The target is a putative quinol monooxygenase from Sphingobium.

Target sequence: MIARHYIIHARQGEEKSVKAGLVELVELARSTPGCRGIDLLHDLDNGCRFFFLETWESVEAHKSAVNPDASALLARLIPLFDGRPEAAYCGKVSTA

Starting nanobody, numbered sequentially along the chain: DVQLVESGGGLVQPGGSLRLSCAASGRPVSKYVMGWFRQAPGKEREFVVAIFRDGAKSDAVSLEGRFTISRDNAKNTVYLQINSLRPEDTAVYYCASSIYHDYWQVSDEDNYEYWGQGTLVTVSS

In silico complex, binder last:
Amino acid sequence: MIARHYIIHARQGEEKSVKAGLVELVELARSTPGCRGIDLLHDLDNGCRFFFLETWESVEAHKSAVNPDASALLARLIPLFDGRPEAAYCGKVSTA
Amino acid sequence: DVQLVESGGGLVQPGGSLRLSCAASGRPVSKYVMGWFRQAPGKEREFVVAIFRDGAKSDAVSLEGRFTISRDNAKNTVYLQINSLRPEDTAVYYCASSIYHDYWQVSDEDNYEYWGQGTLVTVSS
């Protein structure tokens, strides 16, 4: 199990549209084979910043994933972002 | 080995249209993210449009939907339709492909493993 972590900044004035689109993306993407869950977080101090935290069976599962509806929605959302999202593949180091 | 060859560039009038082709060899275009980038004189290479393995498309917002990607799997070829050409569209246009399909970073040229040599589009002023 690995995490795919994204940090997303909405363009100024697009915060509501990005939030709504990301909520819809969670619903579409969480059913993708190999995906084990998605958490969407909104930065309480920066209204433009969101965290999109995916859990996947493996890095390979994420790279091979196919979900046309999620891909189509994401393609419409990317233009509303301020720059490219930061991204990482993360392994779990500690569980309390 | 994957090889990408662009064609269809040339001199066009403002307001005109042009279709660029990217012929691929070695692997089916349907198994890759296929993208178009461009580099205007004195500028960094910039993302134009991409088509994902599942057929979803993404384009740069600044291009106002004037650029459309399409794919012909039988010919193993990807196309870039450019409409309403403007002088600022003058650039070398590059076809690129990646087996990796991170929707979030589709505009990042570092995610593309294979590149064509480019085809020049010149829009007269």
């Amino acid at each position: 199990m690995i995490a795919r972590h994204y940090i997303i900044h909405a363009r100024q004035g697009e915060e509501k549209s990005v939030k709504a689109g990301l909520v819809e993306l969670v619903e579409l993407a969480r059913s993708t084979p190999g995906c084990r869950g998605i958490d969407l977080l909104h930065d309480l101090d920066n209204g433009c910043r969101f965290f999109f935290l995916e859990t996947w069976e493996s890095v390979e599962a994420h790279k091979s994933a196919v979900n046309p509806d999620a891909s189509a929605l994401l393609a419409r959302l990317i233009p509303l972002f301020d720059g490219r999202p930061e991204a990482a593949y993360c392994g779990k180091v500690s569980t309390a | 080995d994957v090889q990408l060859v662009e064609s269809g560039g040339g001199l066009v009038q403002p307001g005109g249209s042009l279709r660029l082709s990217c012929a691929a060899s070695g692997r089916p275009v349907s198994k890759y993210v296929m993208g178009w980038f461009r580099q205007a004189p004195g500028k960094e290479r910039e993302f134009v449009v991409a088509i994902f393995r599942d057929g979803a498309k993404s384009d740069a917002v600044s291009l106002e939907g004037r650029f459309t990607i399409s794919r012909d799997n039988a010919k193993n070829t990807v196309y870039l339709q450019i409409n309403s050409l403007r002088p600022e569209d003058t650039a070398v246009y590059y076809c690129a492909s990646s087996i990796y399909h991170d929707y979030w970073q589709v505009s990042d040229e570092d995610n593309y493993e294979y590149w064509g040599q480019g085809t020049l589009v010149t829009v007269s002023s």

All structures and effects on binding are predictions from computer-modelled interfaces, not measurements.

## Mutant 1

What happens when the nanobody's CDR3 receives D102→G?

The swap is predicted to weaken binding. It removes a negative charge and adds backbone flexibility, but neither design settles into a reliable position on the target, so contacts cannot explain the result.

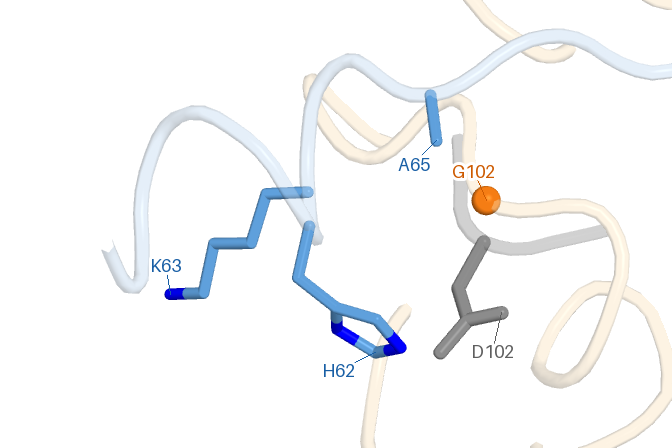
D102→G near target H62, K63 and A65, with the old binder laid onto the new pose (old side chain gray, new orange, target residues blue). Here and below, any dashes link polar atoms that lie close in one sampled model; the text goes by what most predictions agree on, which may be fewer bonds.

## Mutant 2

How does the starting design respond to W104→L, also in CDR3?

Predicted affinity is lower. Leucine is hydrophobic but offers less surface than tryptophan, which may matter, although the binding arrangement is uncertain both before and after.

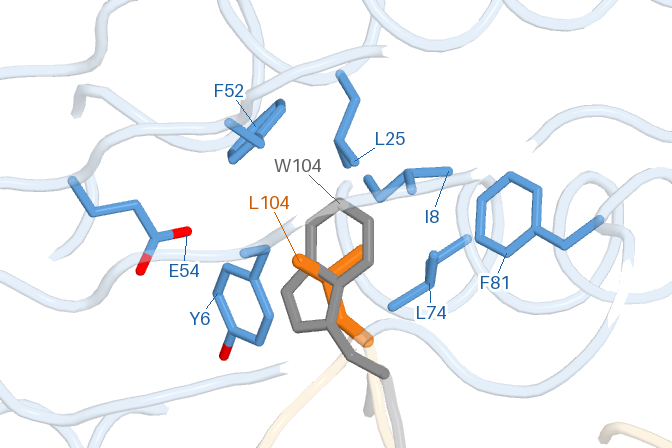
W104→L with target Y6, I8, L25, F52, E54, L74 and F81.

## Mutant 3

What does Y100→S do in the same loop?

It is predicted to strengthen binding greatly, and it becomes the best design so far. The nanobody now has a credible modelled position, yet its S100 makes no consistent contact with the target. The benefit may be indirect, with removal of a bulky ring letting CDR3 settle.

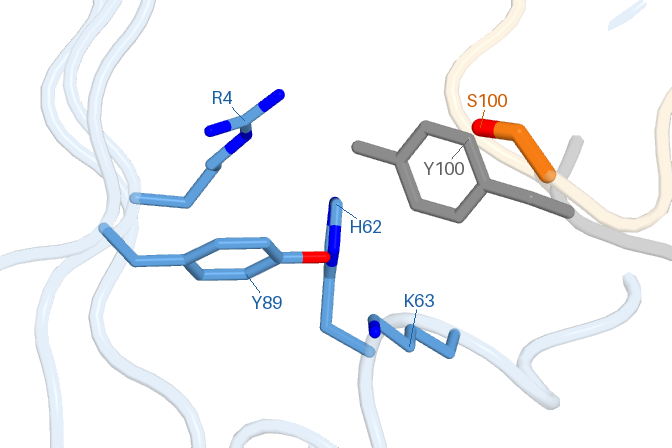
Y100→S with target R4, H62, K63 and Y89.

## Mutant 4

With serine at 100, what is the effect of S107→T in CDR3?

Predicted affinity is higher, and the swap is kept. Serine only grazes target R84, while threonine grazes both I78 and R84. Its extra methyl group may add a little packing, though such light contacts are a thin explanation.

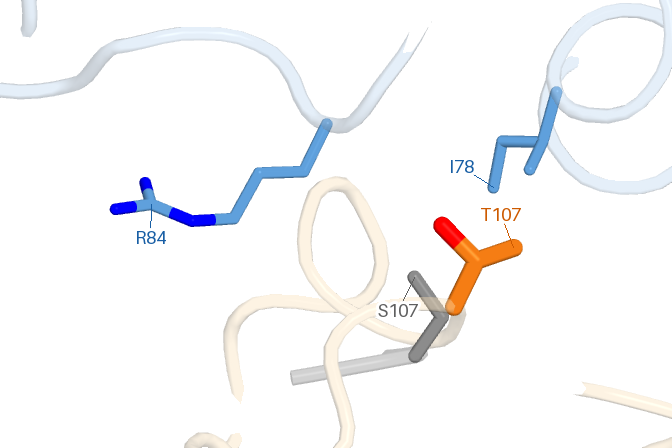
S107→T with target I78 and R84.

## Mutant 5

How does H101→Q in CDR3 compare with the best design so far?

This mutant is predicted to impair binding, so histidine stays. The histidine rests against target K63, whereas glutamine only brushes K63, S64 and A65. A long, flexible side chain may sit less snugly here.

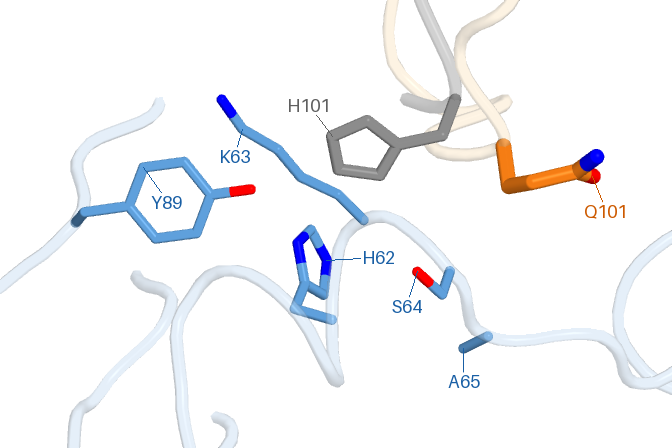
H101→Q with target H62, K63, S64, A65 and Y89.

## Mutant 6

What follows from D102→L in CDR3?

Predicted affinity falls sharply, and the swap is discarded. The aspartate forms a salt bridge with target R4, and both hydrogen-bonds to and packs against target Y6. With leucine, the nanobody has no dependable placement. Leucine can make neither polar interaction, which suggests that the carboxylate helps anchor the loop.

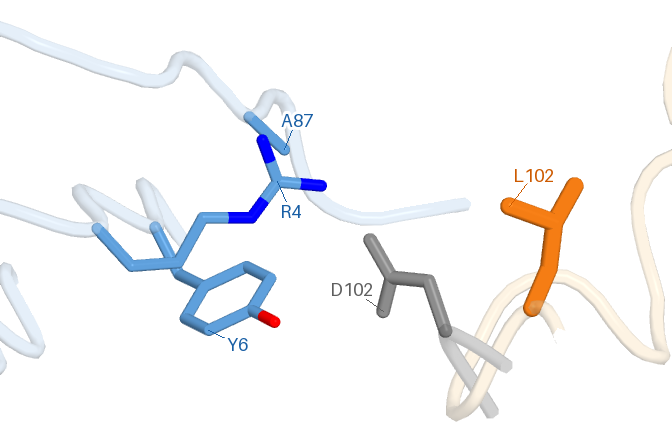
D102→L with target R4, Y6 and A87, the mutant laid onto the earlier design's pose.

## Mutant 7

What does the change from acid to amide in CDR3, D108→N, bring?

It is predicted to be highly damaging, and aspartate remains. The nanobody's D108 lies against target R84 and forms a salt bridge with it, while the mutant's position on the target is uncertain. Asparagine has nearly the same shape, so the missing charge is the likely cause.

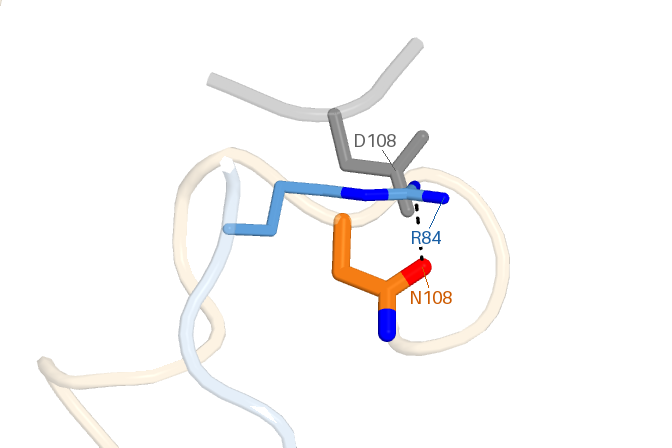
D108→N with target R84.

## Mutant 8

Over in CDR2, how does S58→D fare?

Binding is predicted to weaken greatly, so the swap is dropped. Serine touches target A75 and hydrogen-bonds to its backbone. With aspartate, no convincing complex emerges. A negative charge is probably costly against this largely nonpolar stretch of target helix.

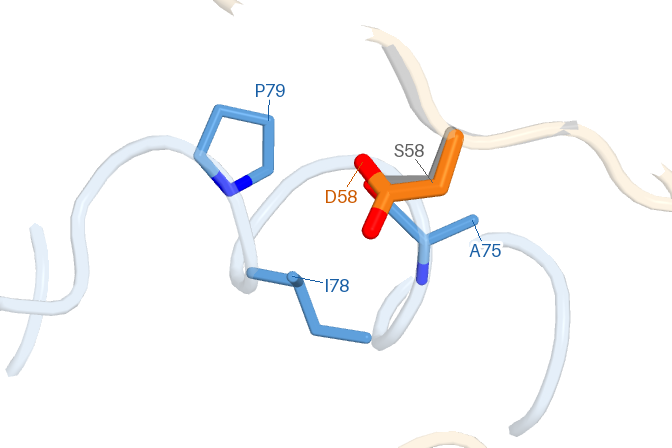
S58→D with target A75, I78 and P79, the mutant laid onto the earlier design's pose.

## Mutant 9

What is the effect of A56→Y, another CDR2 swap?

It is predicted to impair binding severely and is not kept. Alanine sits against target S71, while tyrosine lies on A72 and A75. The nanobody's H101 gains a backbone hydrogen bond with target K63, but its F52 and S58 both lose their packing on target A75, and the S58 hydrogen bond goes too. The large ring appears to displace its neighbors.

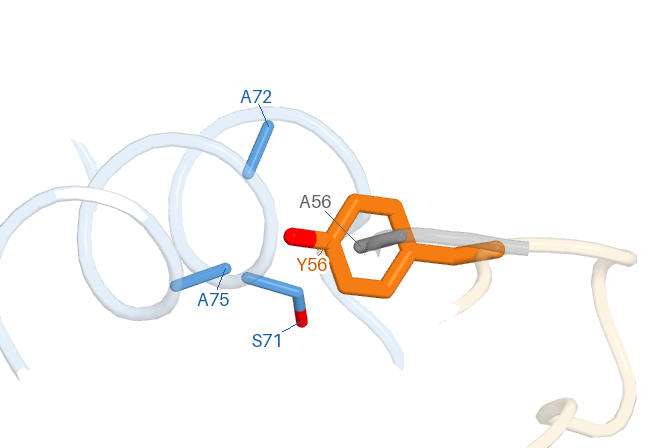
A56→Y with target S71, A72 and A75.

## Mutant 10

What happens with Y32→S + R53→V + Q105→M, in CDR1, CDR2 and CDR3 respectively?

The combination is predicted to be advantageous, and all three swaps are carried forward. Nanobody positions 32 and 53 make no lasting target contact before or after. At 105, glutamine hydrogen-bonds to target R84 and the backbone of P85, whereas methionine packs against P85 and A87. A flexible nonpolar chain plausibly suits those residues, but the gain cannot be assigned to any one swap.

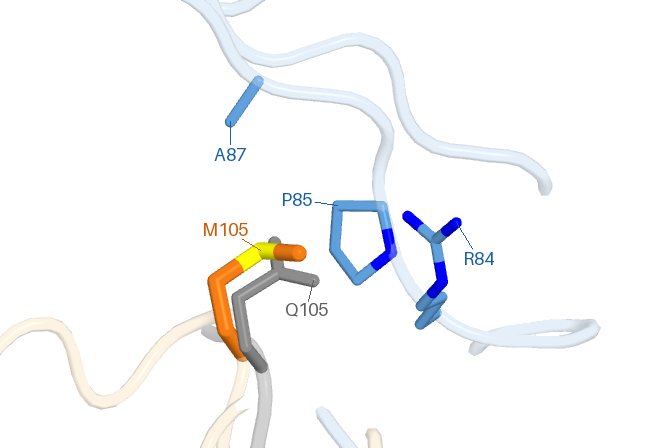
Q105→M with target R84, P85 and A87.

## Mutant 11

How does this updated design respond to Y103→P in CDR3?

Predicted affinity is much lower, so tyrosine is retained. Tyrosine leans on target S71, while proline contacts L74 instead. Elsewhere, nanobody S58 loses its hydrogen bond and packing with target A75, and nanobody V106 leaves target I78. Losing the ring and constraining the backbone may shift how both loops meet the helix.

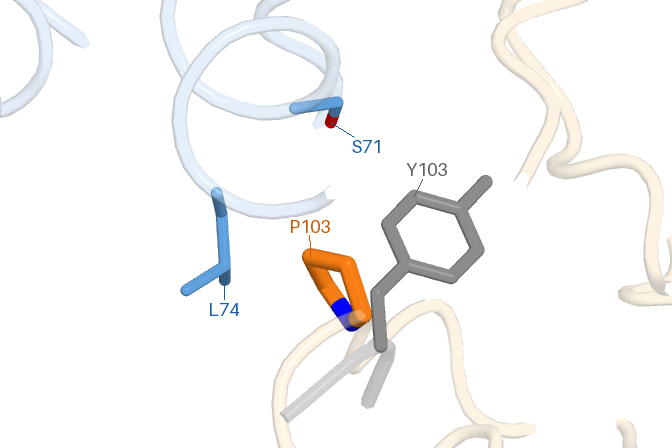
Y103→P with target S71 and L74.

## Mutant 12

Back in CDR2, what does A56→I do?

The swap is predicted to weaken binding, and alanine stays. In the best design so far, alanine just skims target S71, A72 and A75. Isoleucine presses on S71 and A72, and nanobody D54 gains packing on target P68. However, nanobody S58 loses its hold on target A75, as does V106 on target I78. As with tyrosine, extra bulk seems to cost contacts nearby.

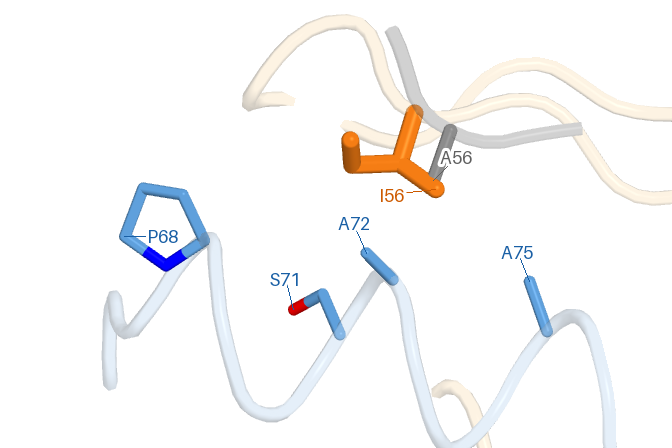
A56→I with target P68, S71, A72 and A75.

## Mutant 13

What comes of D108→S in CDR3?

Predicted affinity drops, and the mutant is set aside. Aspartate's salt bridge and packing with target R84 give way to a faint touch. Serine is shorter and neutral, so it is probably a poorer partner for arginine.

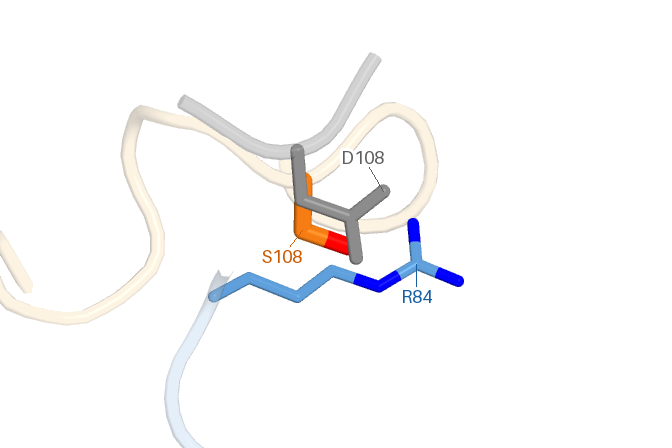
D108→S with target R84.

## Mutant 14

How does H101→N in CDR3 turn out?

It is predicted to improve binding and becomes the best design so far. Histidine makes only glancing contact with target K63 at this stage. Asparagine forms a backbone-to-backbone hydrogen bond with K63, hydrogen-bonds to the backbone of A65, and packs against K63 and S64, although nanobody V106 loses contact with target I78. One carbon shorter than glutamine, asparagine may place its amide at a better distance from the target backbone.

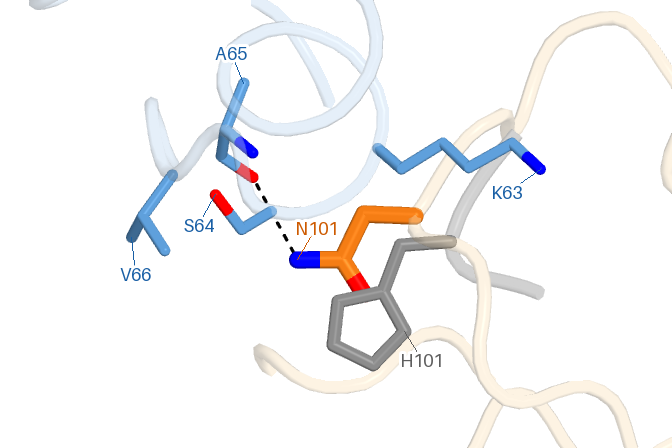
H101→N with target K63, S64, A65 and V66.

## Mutant 15

What is the result of S58→V in CDR2?

Binding is predicted to strengthen, and valine is adopted. Serine's hydrogen bond to the backbone of target A75 disappears, but valine packs against both A75 and I78. The nanobody's framework residue V61 also gains contact with target P79. On this nonpolar patch, hydrophobic packing seems to be worth more than the hydrogen bond.

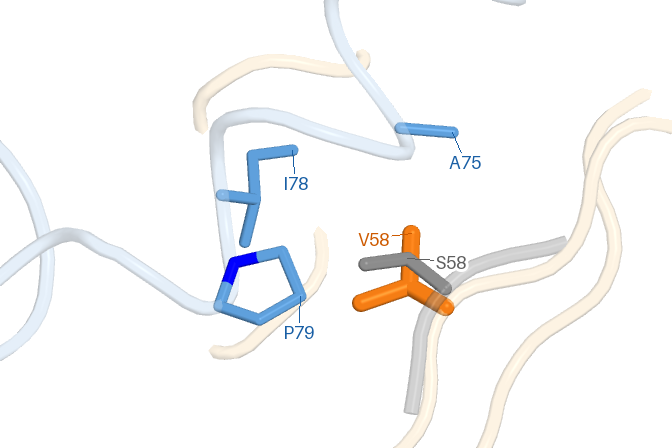
S58→V with target A75, I78 and P79.

## Mutant 16

What does N101→P do to the best design so far?

This CDR3 swap is predicted to be damaging, so asparagine remains. Proline rests on target K63 but lacks asparagine's hydrogen bonds to the K63 and A65 backbone, probably because it has no hydrogen to donate. Nanobody D102 also loses packing on target H62, and nanobody M105 on target Y6 and A87.

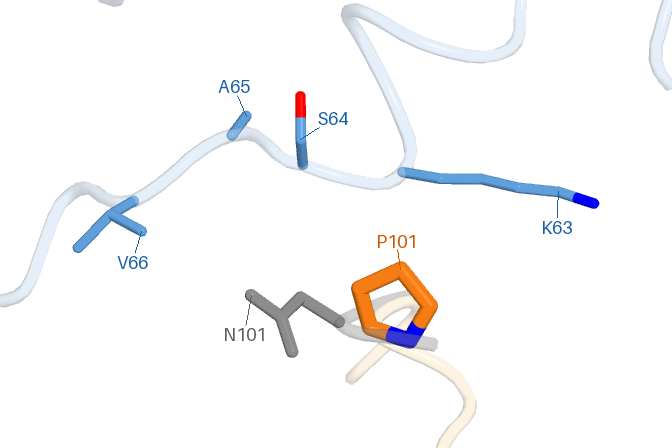
N101→P with target K63, S64, A65 and V66.

## Mutant 17

How does V58→N + N101→D + V106→I, spanning CDR2 and CDR3, perform?

Predicted affinity is far lower, and none of the swaps is kept. Beforehand, V58 packs on target A75 and I78, N101 hydrogen-bonds to the target backbone at K63 and A65, and V106 again contacts target I78. Afterwards, the nanobody cannot be placed with confidence. Polarity at 58, a lost side-chain donor at 101 or extra bulk at 106 could each contribute, but their effects cannot be separated.

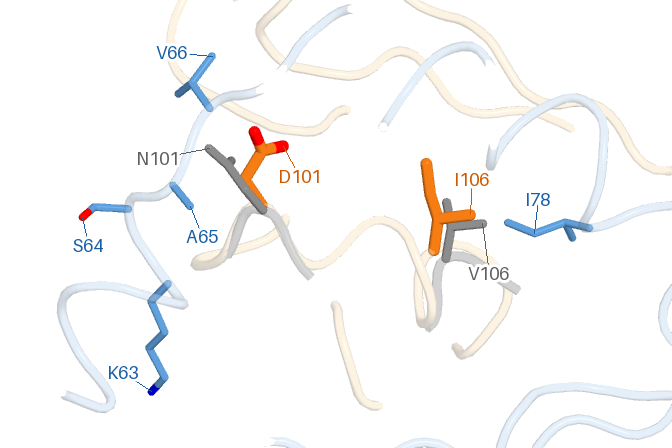
N101→D + V106→I with target K63, S64, A65, V66 and I78.

## Mutant 18

What does D108→N do now that other CDR residues have changed?

It is predicted to impair binding, though less drastically than before, and aspartate is retained. This time asparagine keeps the packing on target R84 and hydrogen-bonds to it. That neutral interaction apparently falls short of the salt bridge it replaces.

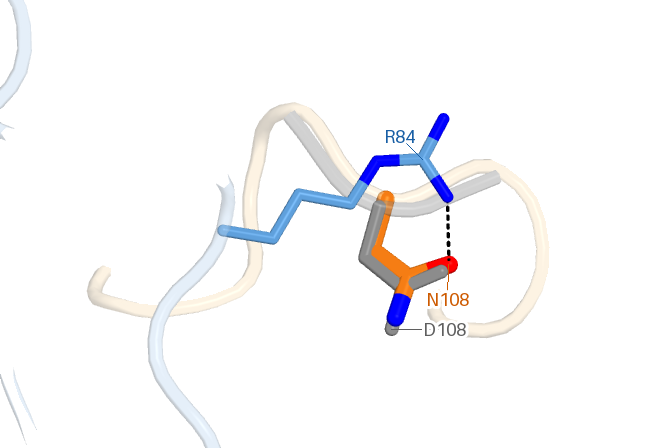
D108→N with target R84.

## Mutant 19

What happens with F52→T + D54→W in CDR2, together with S100→Q in CDR3?

The mutant is predicted to weaken binding greatly and is not adopted. The nanobody's F52 packs against target S71 and A75, whereas threonine scarcely reaches S71. D54 contacts target P68 and hydrogen-bonds to S71, while tryptophan lies on V66 and P68 without that bond. Serine and glutamine at 100 both touch target K63. A looser hold around S71 is a plausible cause, but no swap can be blamed individually.

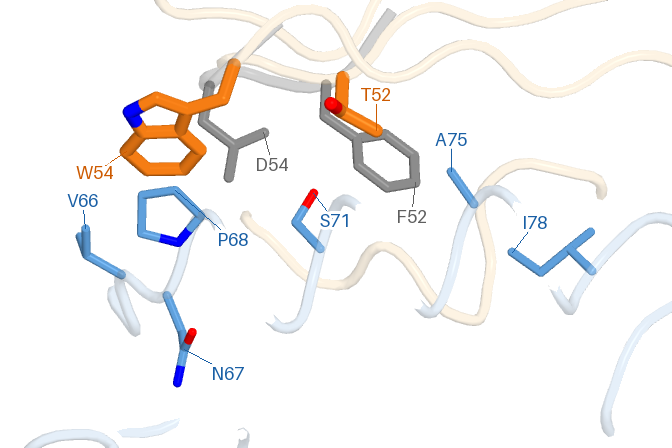
D54→W + F52→T with target V66, N67, P68, S71, A75 and I78.

## The best design overall

Mutant 15 is the best design, carrying Y32→S + R53→V + S58→V + Y100→S + H101→N + Q105→M + S107→T. Its predicted affinity is far higher than that of the starting nanobody, and its interface is modelled with confidence.

Final sequence: DVQLVESGGGLVQPGGSLRLSCAASGRPVSKSVMGWFRQAPGKEREFVVAIFVDGAKVDAVSLEGRFTISRDNAKNTVYLQINSLRPEDTAVYYCASSISNDYWMVTDEDNYEYWGQGTLVTVSS

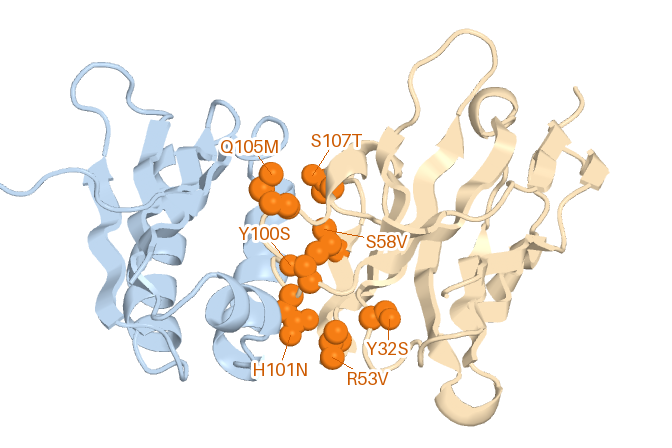
The whole final complex, with the target pale blue, the binder pale orange and side chains that differ from the start as orange spheres.

## What this target wants from a binder

The predictions favor a CDR3 that combines a large hydrophobic anchor with two acidic residues. The nanobody's W104 nestles among target Y6, I8, L22, L25, F52, L74 and F81. D102 pairs with target R4 and hydrogen-bonds to Y6, while D108 pairs with target R84.

Around that core, they favor a small residue at nanobody position 100 and asparagine at 101 to hydrogen-bond with the target backbone at K63 and A65. Y103 rests on target S71, nonpolar M105 on target Y6, P85 and A87, and V106 on target I78, with threonine preferred to serine at 107.

Along the target helix, the favored nanobody keeps aromatic F52 against S71 and A75, D54 hydrogen-bonded to S71, and a small alanine at 56. Hydrophobic V58 covers target A75 and I78, and framework V61 meets target P79. The preferences at 52, 54, 105 and 106 are less certain, because those positions change only in combinations.

In the nanobody, the predictions argue against neutralizing 102 or 108, shrinking W104, adding bulk at 56, placing a negative charge at 58, or putting proline at 101 or 103.